# Fitting a minibinder to a Dictyobacter peptidase

Let's begin with a phenylalanine. It stands on a helix of our target, a peptidase from Dictyobacter, among leucines, a proline and a methionine. Our starting design, a helical minibinder of 92 residues, gathers side chains around it and lays its first helix across the neighbouring surface.

Here is the target, possibly just one domain of the protein: MERMRIFSKRVVNPLVMRFAGSAHSPFAVVRHVGRRSGRTYATPLLLVPVADGFVIELTYGFAVDWYRNVVAAGHCTILWHGRAYECDAFEVVDPGTGLRTFPAILRFPLRMLGARDFVKMKMQ

And here is the starting binder: MTDEERAKQIAKALIFIIQADPEAGKIIEKGREPFKDKDGDYSLKAMLENPDLMDKALKKVEKGSKKLSPKMQKAVLQLAKQMKKMVKDHNQ

Modelled complex:
């Protein structure tokens, strides 16, 4: 238990935060502004690009602050491979369809995470 | 901590490695191939319930990791070590 928590903190989290959103990172970043705080937040996301946007896996469900902020605003900025994309038109995607959008090698760990919540966004 | 919670931490690390380095992804995929069904999907239960086969798979991943950058090799070896511990704990 402690070793697993240490592994996540010491290997996974720093690498994700260090590289997310950059030209060489496998992870995207959503930028969103807290409605009450006015502060800009950057939240790393797991997504795959599709023809007209992105499919995003919401590891912690739809009640998380970043998603509520972007839904309230009606748009967001996605940083992916060193580029910024203005996105809108958020549509909930059923678990089966969302999971099949991801490559097979990723579907296994996504099932281990209990991935159920997916959203599609359209690029403007 | 449950086996499921432990597996989720391993899954997060696995997702990072697969996406960060395509070569590391290929090495891991080749190691997991014996656990792949006809649809290309894997079962954690099958992996945990077949420790000898999983040990062979992890050894292939460790051997293949030698061609990765030192930083990525270290990440892959640490993941393999955590997977090995999880399999051992499951079968005790």
């Amino acid at each position: 238990m402690e070793r697993m928590r240490i592994f996540s903190k010491r290997v996974v989290n720093p690498l994700v935060m260090r590289f997310a959103g950059s030209a060489h990172s496998p992870f995207a970043v959503v930028r969103h502004v807290g409605r009450r705080s006015g502060r800009t937040y950057a939240t790393p996301l797991l997504l795959v690009p599709v023809a007209d946007g992105f499919v995003i896996e919401l590891t912690y469900g739809f009640a998380v602050d970043w998603y509520r902020n972007v839904v309230a605003a009606g748009h967001c900025t996605i940083l992916w491979h060193g580029r910024a994309y203005e996105c809108d038109a958020f549509e909930v995607v059923d678990p089966g369809t969302g999971l099949r959008t991801f490559p097979a090698i990723l579907r296994f760990p996504l099932r281990m995470l209990g991935a159920r919540d997916f959203v599609k966004m359209k690029m403007q | 901590m449950t086996d499921e919670e432990r597996a989720k931490q391993i899954a997060k690390a696995l997702i990072f490695i697969i996406q960060a380095d395509p070569e590391a992804g290929k090495i891991i995929e080749k190691g997991r191939e014996p656990f792949k069904d006809k649809d290309g999907d894997y079962s954690l239960k099958a992996m945990l319930e077949n420790p000898d086969l999983m040990d062979k798979a992890l050894k292939k991943v460790e051997k293949g990791s030698k061609k990765l950058s030192p930083k990525m090799q270290k990440a892959v070896l640490q993941l393999a070590k955590q997977m090995k511990k999880m399999v051992k704990d499951h079968n005790q």

Every structure here comes from a model, and every effect on binding is computed from those structures, with nothing measured. At each step a script makes one edit to the binder, and we compare the result with the running best.

## 1. R6Y

We start in the binder's first helix, where R6 rests against the target's M4, and put in tyrosine. The predicted outcome for engagement of the target is a loss. The model cannot place this variant with confidence, so we have no dependable contacts to explain why. Arginine stays.

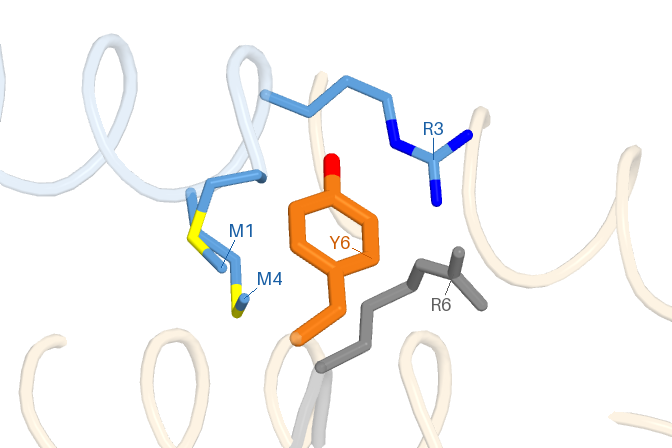
R6Y beside target M1, R3 and M4, with the old side chain gray, the new one orange and target residues blue, as in all the close-ups. In every panel, a dashed line is a polar contact in that particular model; the description keeps to bonds found in a majority of the models.

## 2. L44A

Binder L44, in the third helix, touches our phenylalanine, target F108, along with M112. We trim it to alanine. Predicted affinity is compromised. Again the pose is uncertain, but a methyl group probably cannot cover the hydrophobic surface that leucine does. We keep leucine.

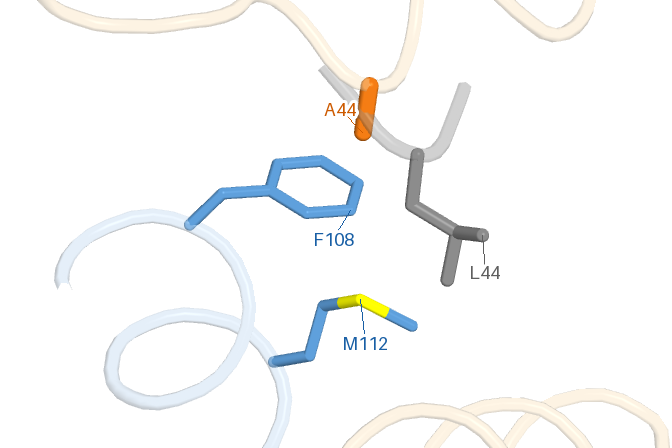
L44A with target F108 and M112.

## 3. A7I

Back in the first helix, binder A7 only grazes target M112. We enlarge it to isoleucine. In the model, A7I is binding-neutral. The new side chain does settle against M112, so an added contact need not bring an advantage. The starting design remains the running best.

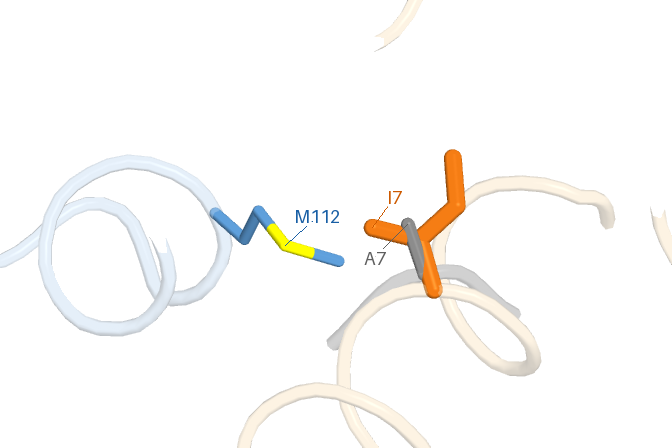
A7I next to target M112.

## 4. E29L

In the binder's second helix, E29 lies against target I105. It becomes leucine, which appears beneficial to predicted binding.

L29 reaches both I105 and F108, and hydrocarbon plausibly suits these greasy neighbours better than a carboxylate. The pose shifts too: binder M47 finds target M112, while binder M1, F16 and A20 lose their contacts with target M1, V16 and P26, respectively. The benefit may therefore come partly from repositioning. E29L is carried forward.

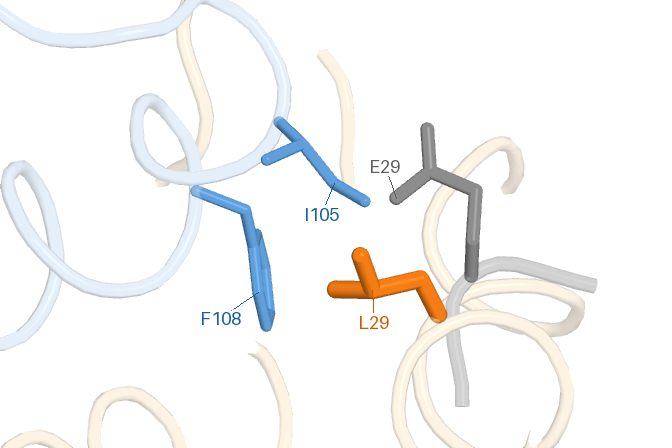
E29L with target I105 and F108, the old binder laid onto the new pose.

## 5. R6Y

With L29 in place, binder R6 still touches target M4, and tyrosine is tried again. The prediction is a binder likely looser than the running best. This time we can see Y6 lying against M4, just as arginine does, so the contacts don't account for the drop. We retain R6.

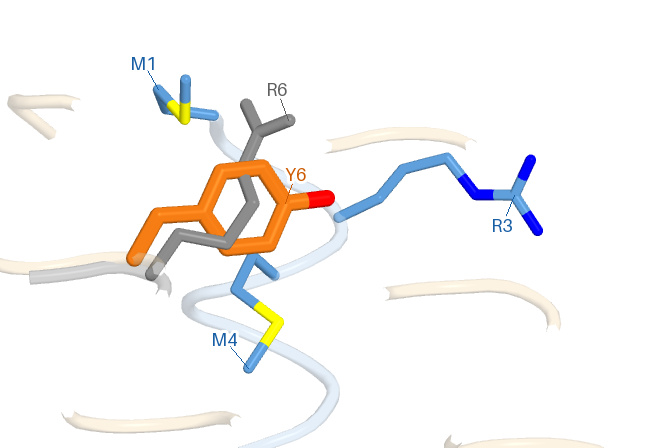
R6Y on the L29 binder, near target M1, R3 and M4.

## 6. F16Y

Binder F16, in the first helix, meets target F19, P26 and F27. Tyrosine adds a hydroxyl to its ring. The computed outcome for target engagement is essentially no change. Y16 holds P26 and F27 but lets go of F19, while binder K8 picks up target Y60. Either ring seems acceptable, and we stay with phenylalanine.

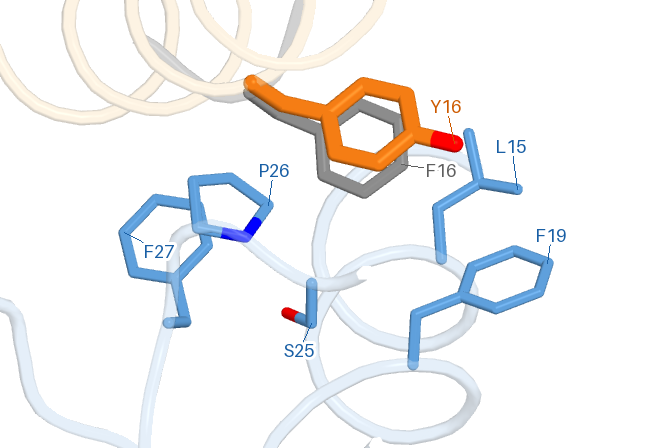
F16Y among target L15, F19, P26 and F27.

## 7. R6I

Now binder R6, still against target M4, becomes the branched, nonpolar isoleucine. Modelled affinity is compromised. I6 preserves the M4 contact, and the two chains' M1 residues meet again, but binder M47 loses target M112. Touching methionine, it seems, does not make this a position that favors a hydrophobic residue. The edit is dropped.

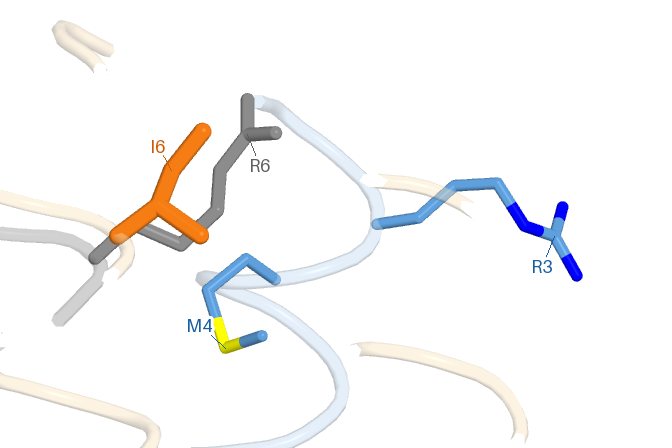
R6I beside target R3 and M4.

## 8. A11Y

Binder A11, midway along the first helix, sits against target P109, M112 and L113. We swap in tyrosine. A11Y is a large predicted loss for binding. No reliable pose emerges, so the reason is an inference: where a methyl group already reaches the target, a whole ring probably has no room. Alanine stays.

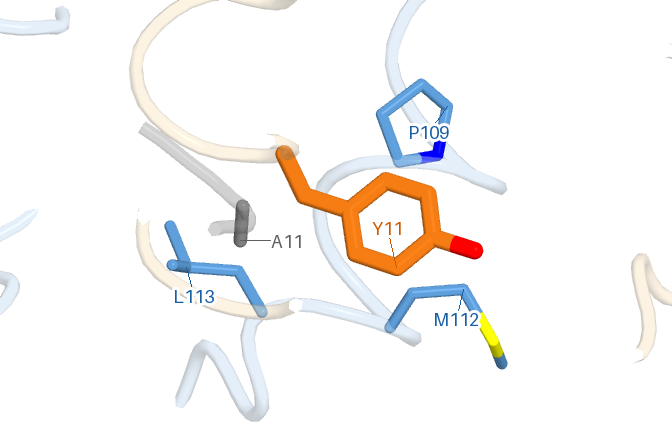
A11Y with target P109, M112 and L113.

## 9. A7L

We return to binder A7, which just brushes target M112, and try leucine. In the prediction, A7L appears strongly beneficial to binding.

L7 rests on M112, and the surroundings adjust. Binder E5 gains target Y60, binder Y42 makes a backbone hydrogen bond to target R111, and binder L44 replaces M47 against M112. Binder A11 loses target P109, and binder D41 loses its salt bridge to R111.

Isoleucine also reaches M112, so why the difference? Leucine branches farther from the backbone and generally suits a helix better, which may help it fit. But isoleucine was tried before E29L, so the comparison is imperfect. The running best is now A7L/E29L.

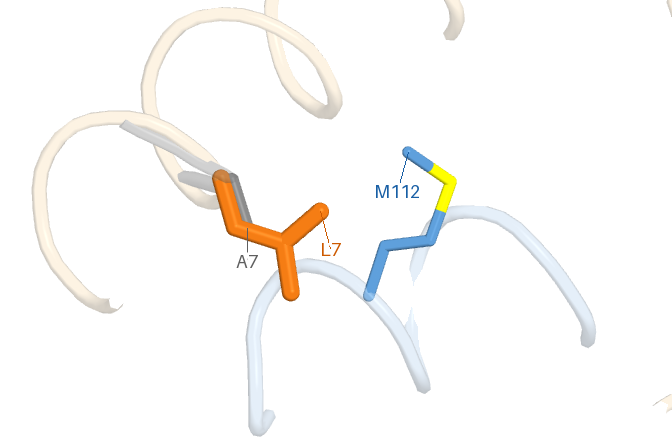
A7L next to target M112.

## 10. R6F

Binder R6, against target M4 as before, is changed to phenylalanine. We get a binder predicted to be looser than the running best. F6 touches M4 too, leaving the contacts uninformative. Tyrosine, isoleucine and phenylalanine all remove a flexible, charged side chain, and perhaps that suits a partly exposed position best. R6 remains.

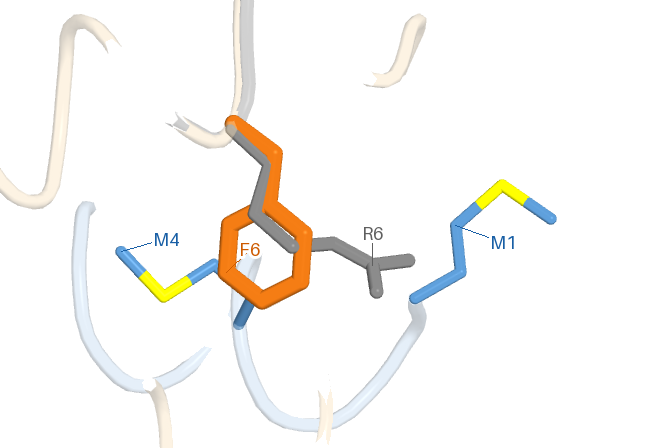
R6F near target M1 and M4.

## 11. P22K

Binder P22, early in the second helix, has no lasting contact with the target. We make it lysine. The predicted outcome for engagement is about the same. K22 finds no steady partner either, as we might expect away from the interface, and proline is kept.

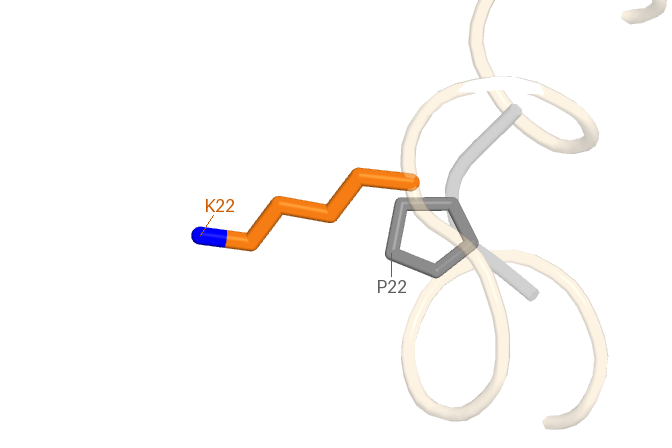
P22K, with no target residue close enough to be drawn.

## 12. Q19Y

Toward the end of the first helix, binder Q19 touches target P26. It becomes tyrosine, and predicted affinity is improved.

Y19 spans the target's H24, S25 and P26 loop and reaches L106. A broad ring can lie against proline and leucine, which likely fills this spot better than glutamine does. Binder A11 regains target P109, binder I15 gains P26, and binder L44 gains R111, though binder I18 gives up L106. We carry A7L/Q19Y/E29L forward.

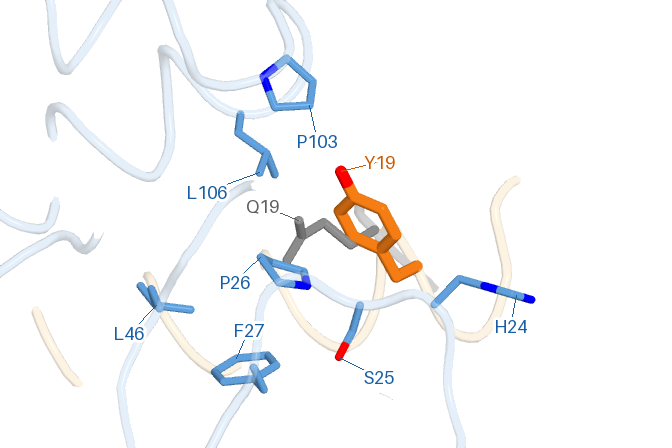
Q19Y with target H24, S25, P26 and L106 among the surrounding residues.

## 13. K8D

Binder K8, in the first helix, lies along target T59, Y60 and L113 and hydrogen bonds to the L113 backbone. We reverse its charge with aspartate. K8D is a large loss for computed binding.

D8 touches L113 and hydrogen bonds to Y60, but the backbone bond and the T59 contact disappear. The pose moves: binder L14 and L29 gain target F108, while binder E5 loses Y60 and binder K12 loses T59. Lysine can donate a hydrogen bond to a backbone carbonyl, and the short, negative aspartate cannot, which probably matters. We keep K8.

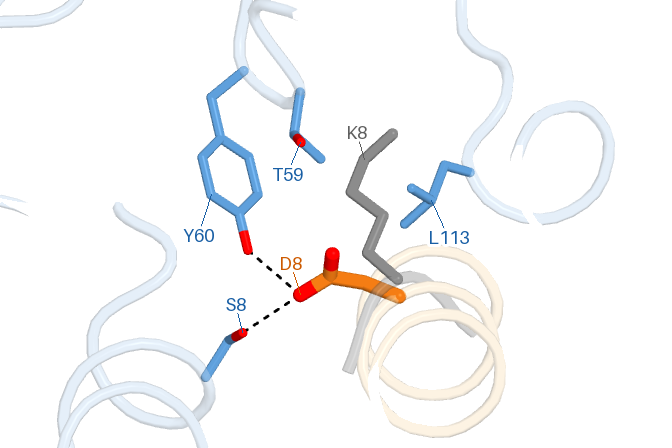
K8D with target S8, T59, Y60 and L113.

## 14. F16W

In the running best, binder F16 nestles among target L15, V16, F19 and F27. We enlarge it to tryptophan. This appears inconsequential for predicted binding. W16 retains L15, F19 and F27 and loses target V16. The patch seems to accept a larger ring without rewarding it, so phenylalanine stays.

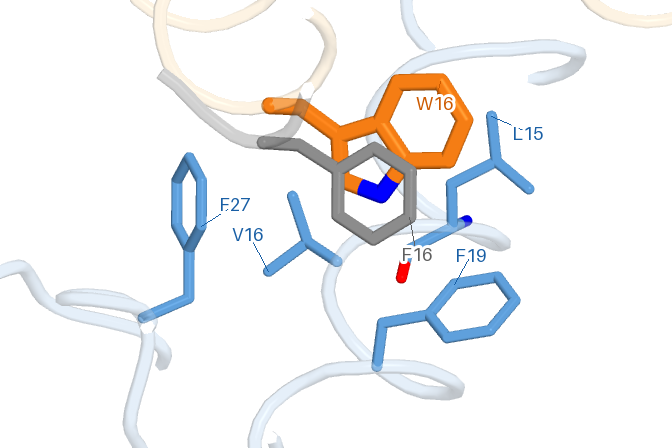
F16W among target L15, V16, F19 and F27.

## 15. F16V

Next, binder F16, in that same hydrophobic cluster, shrinks to valine. The model suggests a binder likely looser than the running best. The valine touches target L15, V16 and F27 but not F19. Binder K12 loses target T59, while binder Q82 gains target F7. Valine probably covers too little of the patch, and we set it aside.

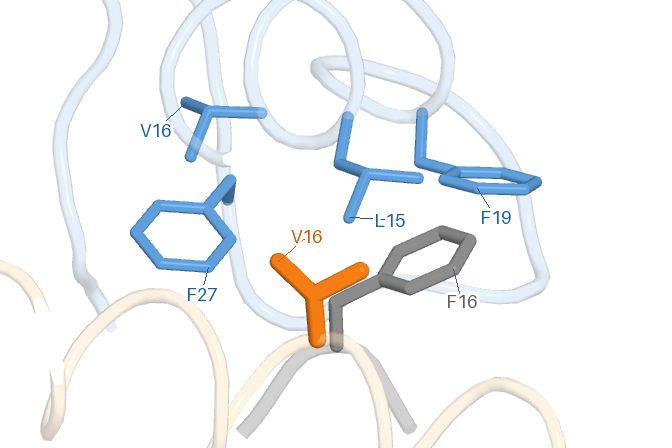
F16V with target L15, V16, F19 and F27.

## 16. F16L

What about leucine in place of binder F16, facing the same target residues? The predicted outcome for engagement is a loss.

L16 reaches target V12, L15, V16 and F27, missing F19. Binder I17, I18 and L29 gain contacts, but binder K12 loses target T59 and binder I15 loses P26. Tyrosine misses F19 without penalty, so that contact alone is an unlikely explanation. A broad aromatic face may be what counts. F16 stays.

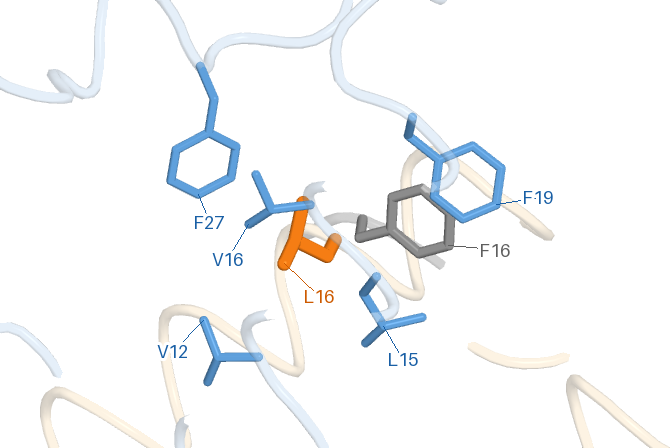
F16L with target V12, L15, V16, F19 and F27.

## 17. K12E

Binder K12, a helical turn beyond K8, rests on target T59 and L113. We replace it with glutamate. Expected affinity is compromised. E12 only skims its neighbours, including target Y60 and L113, and binder E5 loses its packing and hydrogen bond with Y60. Lysine's longer hydrocarbon stem may supply the packing, although we cannot separate length from charge. Lysine is retained.

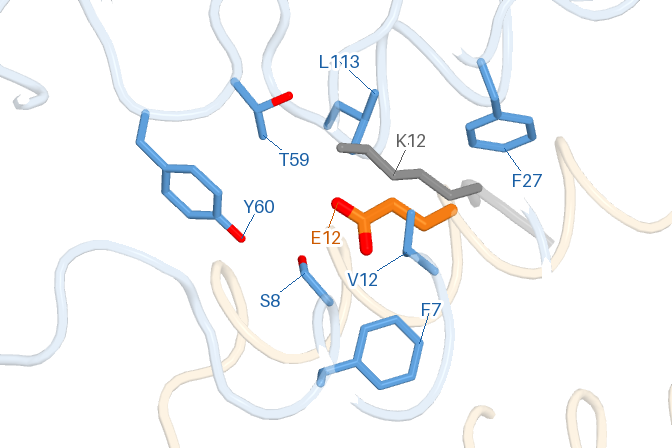
K12E near target F7, S8, V12, F27, T59, Y60 and L113.

## 18. F16G

Binder F16, against target L15, V16, F19 and F27, now becomes glycine. F16G is a predicted loss for binding. G16 hardly reaches F19 and F27. Binder K12 trades target T59 for V12, and binder Q82 gains target F7. Removing the ring presumably leaves the patch uncovered, and glycine may also loosen the helix. We keep phenylalanine.

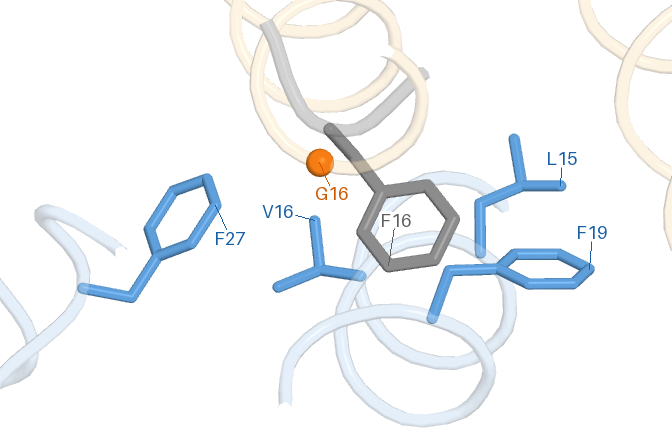
F16G with target L15, V16, F19 and F27.

## What this target wants

The best design overall is A7L/Q19Y/E29L, predicted to bind far better than the start, with a confidently modelled interface.

Its sequence is: MTDEERLKQIAKALIFIIYADPEAGKIILKGREPFKDKDGDYSLKAMLENPDLMDKALKKVEKGSKKLSPKMQKAVLQLAKQMKKMVKDHNQ

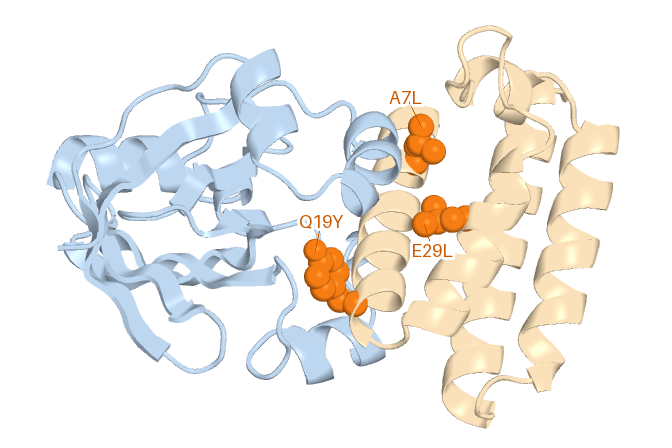
The final complex, with the target pale blue, the binder pale orange and side chains that differ from the start as orange spheres.

The predictions favor a binder whose first helix carries most of the interface. It needs leucine at 7 against target M112, and a small residue at 11 against target P109, M112 and L113. Farther along, the preference is for an aromatic ring at 16, facing the target's patch around F27, and tyrosine at 19, between the target's P26 loop and L106. Binder K8 and K12 appear to secure the edge at target T59 and L113, with binder E5 bonding to target Y60.

Around our opening phenylalanine, target F108, sit binder R32, Y42, L44 and M47, and of these only L44 has been tested, with leucine favored over alanine. Leucine is also preferred to glutamate at binder 29, though it shows no steady target contact in the final model, so its role is less certain.

The predictions argue against bulk at binder 11, acidic residues at 8 or 12, glycine or aliphatic residues at 16, and trimming 44. They also favor leaving arginine at 6, where aromatic and aliphatic replacements alike fall short.